Reading an antibody interface through its mutations

The surface this antibody Fv covers, on a secreted protein or one domain of it, mixes charged and oily ground. Aspartates sit close to lysine and arginine, beside a helical patch of proline, leucine and phenylalanine.

The target sequence: MTCRLAKWRVRLHVERTRHVDCSAPDPSGALDDAYEYDIYRFVDGERCLIARSYIDTPREAHFLSMEIAGKSRLLKDADLLDPLWLFAQAQLRREGKLQLCWLSGRDNGYEPVPADSTSLE

The starting binder: VH: EVQLVQSGAEVKKPGSSVKVSCKASGYTFSDYAISWVRQAPGQGLEWMGVINLSFGIINYAQKFQGRVTITADESTSTAYMELSSLRSEDTAVYYCARGLYSSLHDLGYWGQGTLVTVSS VL: NFMLTQPHSVSESPGKTVTISCTRSSGKIERSGAQWYQQRPGSAPTTVIYEDSFRPSGVPDRFSGSIDSSSNSASLTISGLKTEDEADYYCQSVARGVIYLVFGGGTKLTVL

Structure prediction before any mutation:
């Protein structure tokens, strides 16, 4: 492919950051509970879909929230068919994150994301 | 600058078909969906359907299922809406529209509209 | 399937505030969200509110949007009314689980 795309508007893309959270050391000085995870920011202009994946469960990822113009909101049912959501699912599945859940805002907390990868590919 | 420029007004007889074009510029065409919305004289807005090439999405409003065909040509950055078996109540201004972002929930950029008049 | 119901018309004086309602007949509006469009005579619609309460660039901050879960409705509020705000206003939402957009019937705003 020899053509460079001229970009007039922000395109869908992903930004990933690694985080390490540590518990207080036990009496021996060892850190028993170190929580290492990635935060994924799937960006569409002023919109950003947030997901997290812990390193010790590499096949899992959880969709957490949407940010719009810097303000966080809960995920809604309508988000599941949004192209930003579909892009994010495809990116995570390509990385082997096949166990996807989302924080739906309902009483049960996390719900499975439908595994319809054929509509994303 | 995002622009959606539509084909010119048309006068059609009942029972025929019309195909309206919508040429997009100022953005990567395949990254965004195009919806079609019509407005009969003095009436409100009515969503007809959507196409998104990048995700293979084509959906039609139930009212138009079987009569409407929405297509797109990435090489010319042009979307098309074809409505068949025209009736006088299909007389309307037909708009193409794109979301502000890649979202399918909103229609942030609109074409200028194409008047289609169906008369005997 | 669902409907969005708006008042047919509203009117108010320049400088005052008006609120246009949009009630969803079934399904929770907060789970689908709401958009608002302004259409001046002879022109294509333009977006004044998306994602319930956000303004696109260039829309004055006197336009605001909100959701009321208890009445299953969205509202567009325009403060400091100007004569240029005289237009038709449409709310819009989406079906749950499919890509399907529904518009309200529209509200004609007259600025007296």
């Amino acid at each position: 492919m020899t053509c460079r795309l001229a970009k007039w508007r922000v395109r869908l893309h992903v930004e990933r950051t690694r985080h390490v959270d540590c518990s207080a050391p036990d009496p021996s000085g060892a850190l028993d509970d170190a929580y290492e995870y990635d935060i994924y920011r799937f960006v569409d202009g002023e919109r950003c879909l947030i997901a997290r994946s812990y390193i010790d469960t590499p096949r899992e990822a959880h969709f957490l929230s949407m940010e719009i113009a810097g303000k966080s909101r809960l995920l809604k049912d309508a988000d599941l068919l949004d192209p930003l959501w579909l892009f994010a699912q495809a990116q995570l599945r390509r990385e082997g994150k096949l166990q996807l859940c989302w924080l739906s805002g309902r009483d049960n907390g996390y719900e499975p994301v439908p595994a319809d990868s054929t509509s994303l590919e | 600058e995002v622009q959606l420029v539509q084909s010119g007004a048309e006068v059609k007889k009942p029972g025929s078909s019309v195909k309206v074009s919508c040429k997009a510029s100022g953005y990567t065409f395949s990254d965004y969906a195009i919806s079609w919305v019509r407005q009969a004289p003095g009436q409100g807005l009515e969503w007809m359907g959507v196409i998104n090439l990048s995700f293979g999405i084509i959906n039609y409003a139930q009212k138009f299922q079987g009569r409407v065909t929405i297509t797109a040509d990435e090489s010319t950055s042009t979307a098309y809406m074809e409505l068949s078996s025209l009736r006088s109540e299909d007389t309307a201004v037909y708009y193409c529209a794109r979301g502000l972002y890649s979202s399918l929930h909103d229609l942030g950029y609109w074409g200028q509209g194409t008047l289609v008049t169906v008369s005997s | 399937n669902f409907m969005l119901t708006q008042p047919h018309s509203v009117s108010e004086s320049p400088g005052k505030t008006v609120t246009i309602s949009c009630t969803r007949s079934s399904g929770k509006i907060e789970r689908s969200g709401a958009q608002w469009y302004q259409q001046r005579p002879g022109s294509a619609p333009t977006t004044v509110i998306y994602e319930d309460s956000f303004r696109p660039s260039g829309v004055p901050d006197r336009f605001s949007g909100s959701i009321d879960s208890s009445s299953n409705s969205a509202s567009l509020t325009i403060s400091g009314l100007k004569t240029e705000d005289e237009a038709d206003y449409y709310c819009q939402s989406v079906a749950r689980g499919v890509i399907y957009l529904v518009f309200g019937g529209g509200t004609k705003l007259t600025v007296l």

Numbering runs sequentially along each chain. Every structure and outcome here is computed rather than measured, so real binding may differ. Each mutant is compared with the parent sequence, meaning the best design up to that point.

Does heavy-chain phenylalanine 29 to leucine affect binding? It seems to: predicted binding improves, and the mutation is kept. Neither side chain at this CDR-H1 position makes lasting contact with the target, so the contacts don't explain the gain.

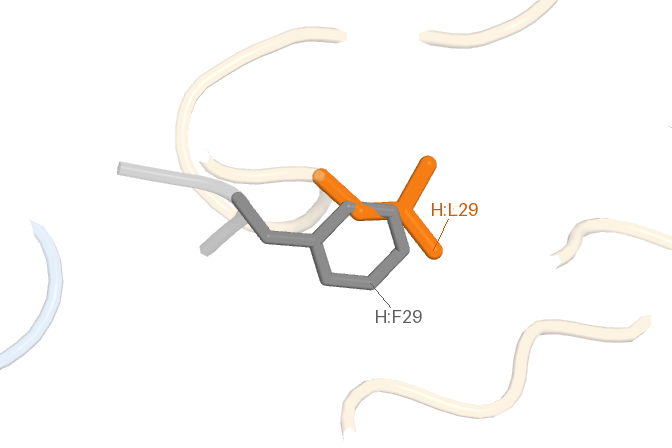
Heavy-chain phenylalanine 29 (gray) to leucine (orange), with no target residue (blue in these close-ups) near enough to draw. Each close-up shows one of several predicted models, with close polar atoms joined by dashes; only those that persist from model to model count as bonds in the text.

Would heavy-chain phenylalanine 55 to tyrosine be a step backward? Yes, modelled binding worsens, and the parent sequence stays. In CDR-H2, Phe55 rests against target Pro83 and Leu86. Tyrosine keeps those contacts, reaches target Trp8, and hydrogen-bonds to it and the Pro83 backbone. Perhaps these bonds don't repay the cost of bringing a hydroxyl into an oily patch.

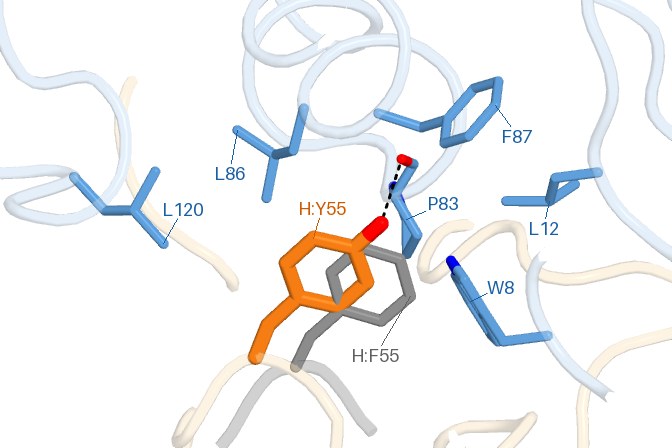
Heavy-chain phenylalanine 55 to tyrosine, with target Trp8, Leu12, Pro83, Leu86 and Phe87.

With light-chain phenylalanine 54 to asparagine, does the binder become less sticky? Yes, far less in the prediction, so phenylalanine stays. Its ring, in CDR-L2, lies against target Ile68, Ala69 and Lys71. With the small, polar asparagine, the binder cannot be placed reliably, which suggests that this nonpolar contact matters.

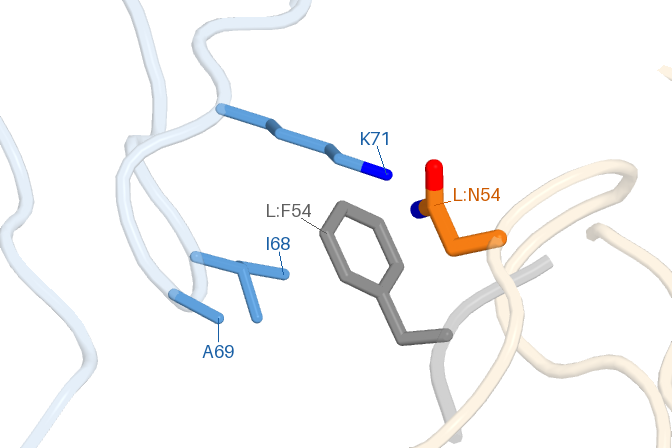
Light-chain phenylalanine 54 to asparagine, with target Ile68, Ala69 and Lys71.

Could light-chain glycine 97 to asparagine give a tighter hold? Yes, the computed hold tightens, and asparagine is carried forward. Both residues only graze target Leu81, and light-chain Arg31 stops leaning on target Lys76. The contacts offer no explanation, though replacing a flexible glycine might steady CDR-L3.

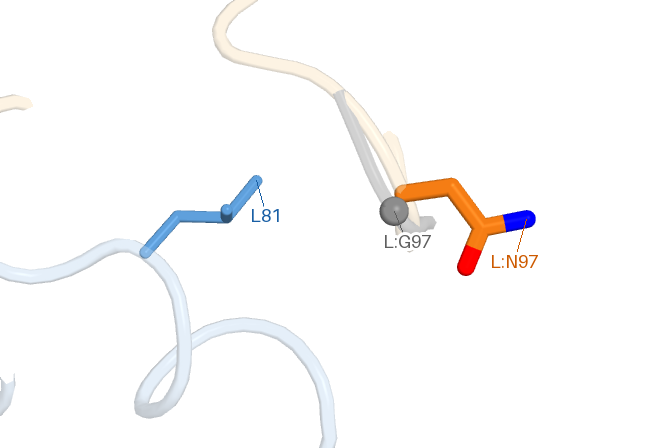
Light-chain glycine 97 to asparagine, with target Leu81.

Does heavy-chain serine 30 to lysine, together with light-chain arginine 31 to glutamine, affect binding? It doesn't appear to: predicted binding is similar, and neither is kept. Heavy-chain position 30 has no stable target contact either way. In CDR-L1, Arg31 forms a salt bridge with target Asp77 and a hydrogen bond to the target's Ser104 backbone. Glutamine gives these up, but retains the backbone-to-backbone bonds with target Asp77 and Ala78, adds a bond to the Asp77 backbone and touches target Lys76. Light-chain Asp52 loses its salt bridge to that lysine. Gains and losses may cancel, though the mutations cannot be judged separately.

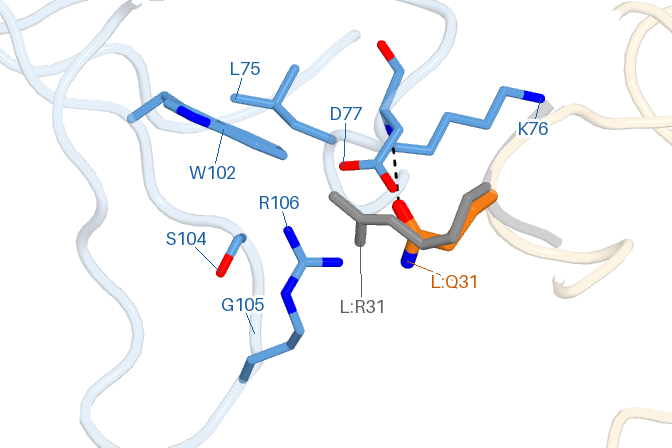
Light-chain arginine 31 to glutamine, with target Lys76, Asp77, Ser104 and Arg106.

Would light-chain arginine 31 to lysine set the binder back? Yes, expected binding worsens, and arginine stays. Lysine preserves the charge and the bonds to the target backbone, but loses the packing and salt bridge with target Asp77. Positive charge alone seems insufficient here.

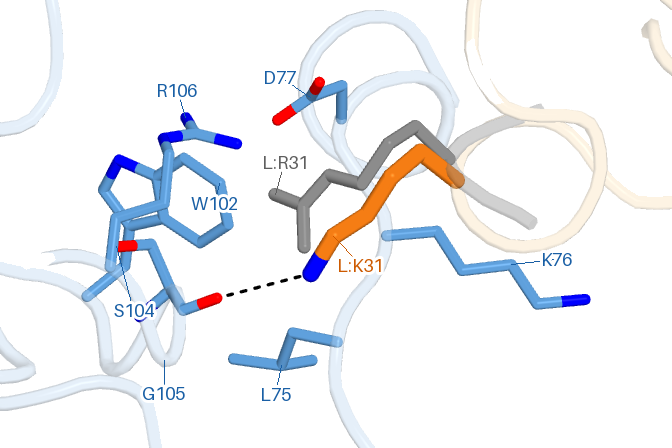
Light-chain arginine 31 to lysine, with target Lys76, Asp77, Ser104 and Arg106.

With heavy-chain tyrosine 32 to phenylalanine and light-chain serine 32 to leucine, is the binder less sticky? No, it is predicted to be stickier, and both join the parent sequence. Either heavy-chain ring sits against target Arg11. The light-chain serine only brushes target Lys76 and Ala78, whereas leucine settles onto Ala78, and neighbouring Arg31 regains contact with target Lys76. Better nonpolar packing is plausible, but the credit belongs to the pair.

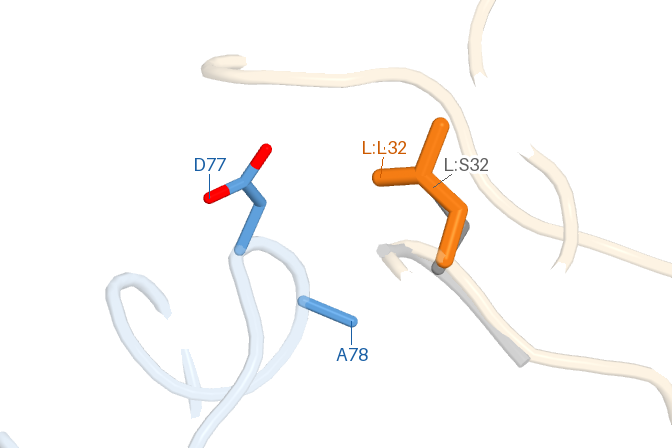
Light-chain serine 32 to leucine, with target Asp77 and Ala78.

Could light-chain isoleucine 99 to valine tighten the hold? No, the modelled hold stays similar, and isoleucine remains. Both contact target Leu81 from CDR-L3, so the smaller branched side chain seems adequate. Heavy-chain Ser54 and Phe55 also pick up contact with target Trp8, without evident benefit.

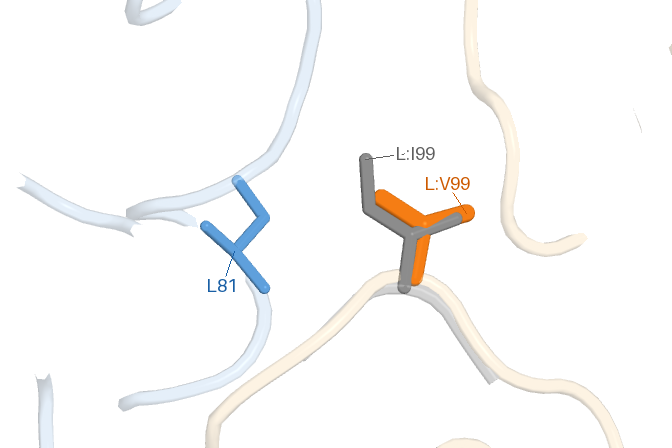
Light-chain isoleucine 99 to valine, with target Leu81.

Does light-chain arginine 31 to histidine change binding? It seems to: predicted binding weakens, and the mutant is dropped. Histidine still lies against target Lys76 and Asp77, but loses the Asp77 salt bridge and the bonds to the target backbone at Leu75 and Ser104. Glutamine made much the same contacts without a net penalty in its paired mutant, so those losses are an incomplete explanation. Here light-chain Phe54 also slips off target Ala69 and Lys71, which may contribute.

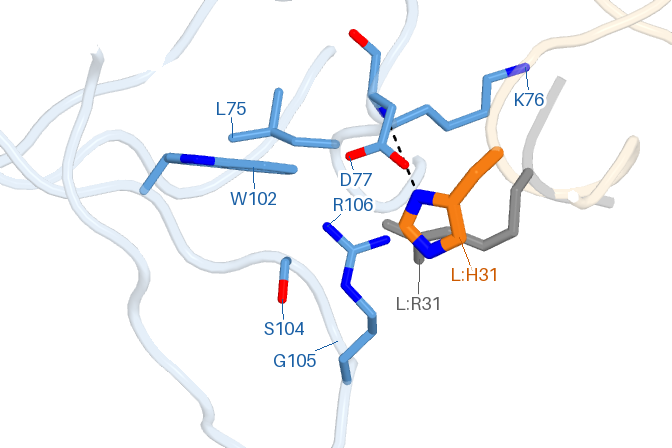
Light-chain arginine 31 to histidine, with target Leu75, Lys76, Asp77 and Ser104.

Would light-chain glutamate 51 to tyrosine be a step backward? Yes, computed binding worsens sharply, and glutamate stays. From CDR-L2, Glu51 touches target Ile68 and forms salt bridges with target Arg73 and Lys76, despite the target's nearby Asp79. The mutant yields no dependable bound arrangement, probably because a bulky, neutral ring cannot replace that charge pairing.

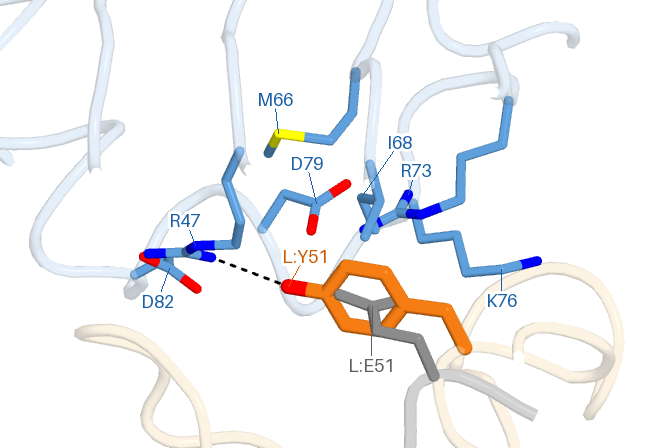
Light-chain glutamate 51 to tyrosine, with target Ile68, Arg73, Lys76 and Asp79.

Does heavy-chain serine 103 to tryptophan make the binder less sticky? Yes, according to the prediction, so serine remains. In CDR-H3 it skims target Asp44, Arg47, Asp82 and Pro83, while tryptophan presses against Arg47 and Asp82. A large ring may crowd these charged groups or screen them from water.

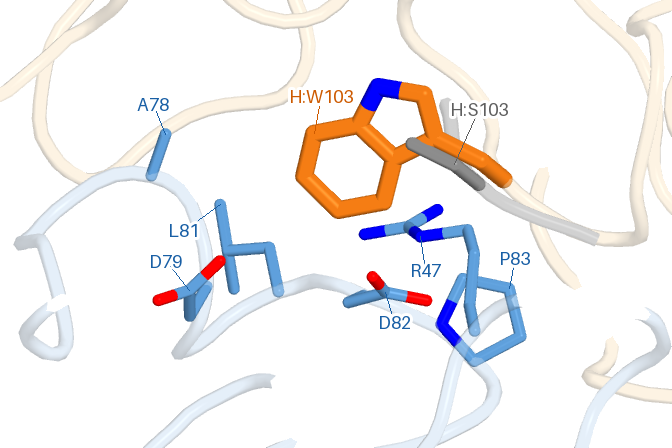
Heavy-chain serine 103 to tryptophan, with target Arg47, Asp82 and Pro83.

Could heavy-chain serine 30 to tryptophan, with heavy-chain phenylalanine 55 to lysine, give a tighter hold? No, the expected hold is far looser, and both are discarded. Serine hardly reaches target Arg9, while tryptophan meets target Lys7 and Val10. Phe55 covers target Leu12, Pro83, Leu86 and Phe87, of which lysine keeps only Pro83. Heavy-chain His105 also loses its hydrogen bond to the target's Ala78 backbone. Putting a charge on the oily patch is a likely cause, though neither mutation is tested alone.

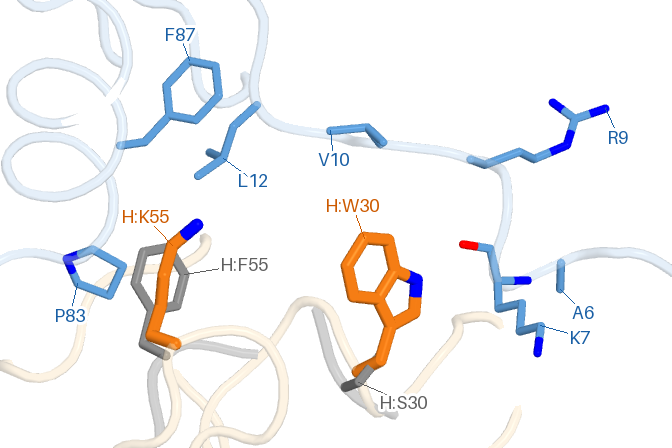
Heavy-chain serine 30 to tryptophan and phenylalanine 55 to lysine, with target Lys7, Val10, Leu12, Pro83 and Phe87.

Does heavy-chain alanine 33 to glycine affect binding? It seems to: modelled binding improves, and glycine is kept. Neither residue consistently touches the target, so any explanation is probably indirect, perhaps a change in how CDR-H1 settles.

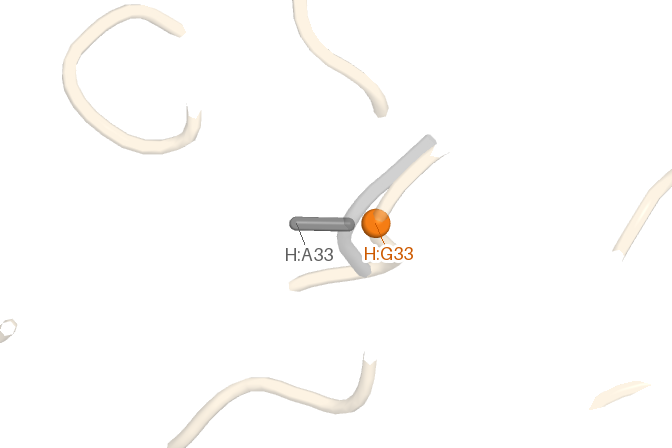
Heavy-chain alanine 33 to glycine, with no target residue near enough to draw.

Would heavy-chain glycine 26 to asparagine be a step backward? No, the prediction is more like standing still, and the parent sequence is unchanged. That fits a CDR-H1 position where neither residue engages the target steadily.

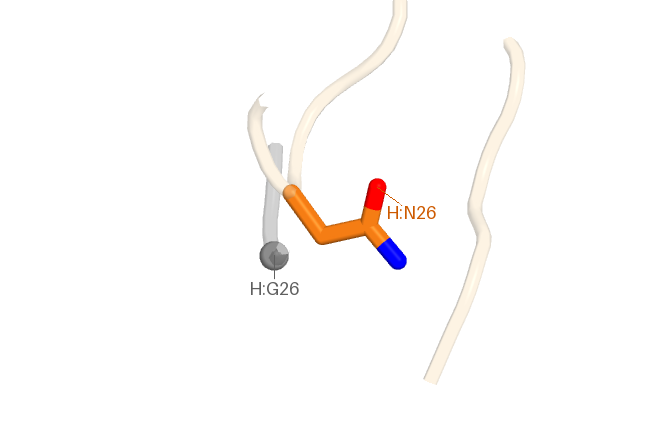
Heavy-chain glycine 26 to asparagine, with no target residue near enough to draw.

With light-chain arginine 31 to lysine in the current parent sequence, is the binder less sticky? Yes, predicted binding weakens again, and arginine stays. This time lysine keeps touching target Asp77, but lacks the salt bridge, the contact with target Lys76 and the bond to the target's Leu75 backbone. Light-chain Phe54 also leaves target Ala69. Arginine's longer reach and forked tip may fit this site better.

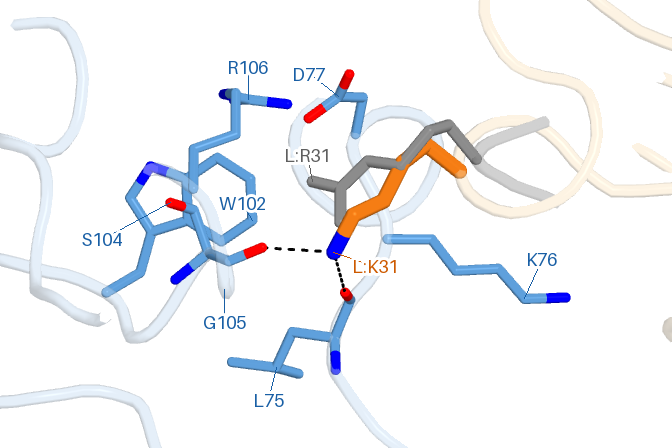
Light-chain arginine 31 to lysine, with target Leu75, Lys76, Asp77 and Ser104.

Could heavy-chain glycine 26 to serine tighten the hold? No, the computed hold stays similar, and glycine remains. Like glycine and asparagine, serine finds no lasting partner on the target.

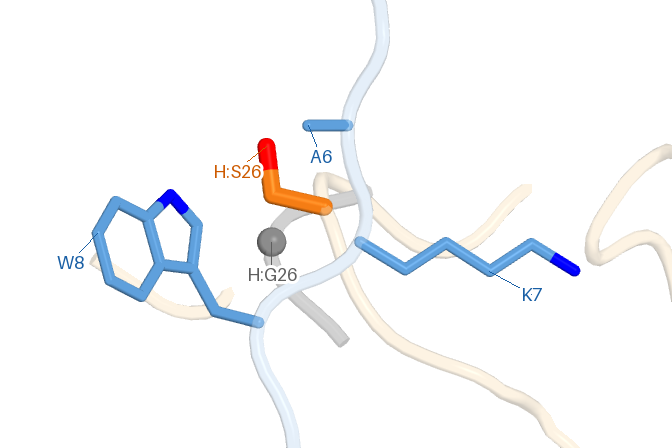
Heavy-chain glycine 26 to serine, with target Ala6, Lys7 and Trp8.

Does heavy-chain serine 102 to tyrosine affect binding? It doesn't appear to in the prediction, so serine stays. In CDR-H3 it hydrogen-bonds to target Asp44 through both side chain and backbone. Tyrosine keeps the backbone bond, spreads over target Val10, Arg11, Leu12 and Asp44, and bonds to the Arg11 backbone. The new contacts may merely offset the lost side-chain bond.

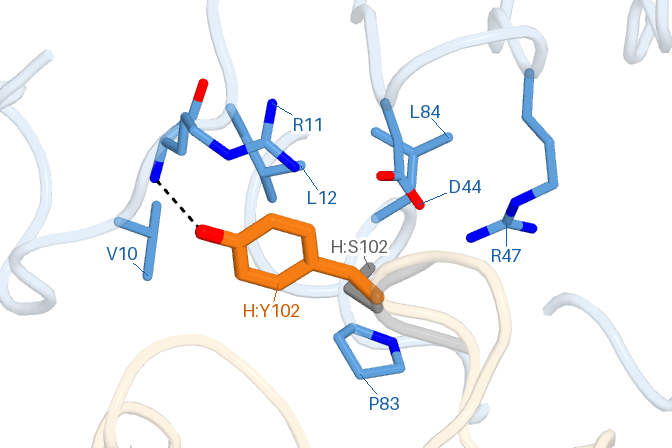
Heavy-chain serine 102 to tyrosine, with target Val10, Arg11, Leu12 and Asp44.

The best design in the series carries heavy-chain Leu29, Phe32 and Gly33 with light-chain Leu32 and Asn97. It is predicted to bind far better than the start, with a confidently modelled interface.

Its sequence: VH: EVQLVQSGAEVKKPGSSVKVSCKASGYTLSDFGISWVRQAPGQGLEWMGVINLSFGIINYAQKFQGRVTITADESTSTAYMELSSLRSEDTAVYYCARGLYSSLHDLGYWGQGTLVTVSS VL: NFMLTQPHSVSESPGKTVTISCTRSSGKIERLGAQWYQQRPGSAPTTVIYEDSFRPSGVPDRFSGSIDSSSNSASLTISGLKTEDEADYYCQSVARNVIYLVFGGGTKLTVL

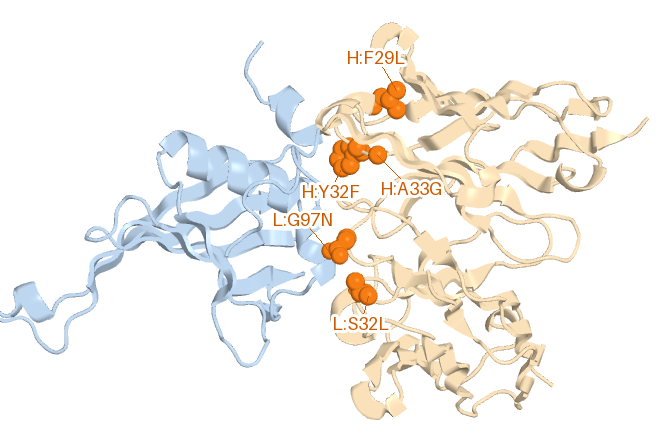
The final complex, with the target pale blue, the binder pale orange and side chains that differ from the start as orange spheres.

What does this target want from a binder? On the light chain, the predictions favor an acid at 51 facing target Arg73 and Lys76, a nonpolar ring at 54 over target Ile68 and Ala69, and arginine rather than lysine or histidine at 31 beside target Asp77. Light-chain Asp52 and Arg96 add salt bridges, though neither is varied, and isoleucine or valine serves at 99.

On the heavy chain, they favor phenylalanine at 55 on the oily patch around target Pro83 and a small residue at 103. Heavy-chain Tyr101 lies along target Asp44 to Arg47, while 102 accepts serine or tyrosine. They also favor heavy-chain Leu29 and Gly33 and light-chain Asn97, despite little or no target contact, and heavy-chain Phe32 paired with light-chain Leu32. They argue against polar or charged replacements for heavy-chain Phe55 and light-chain Phe54, against trading light-chain Glu51 for a neutral ring, and against assuming that extra contact means a better design.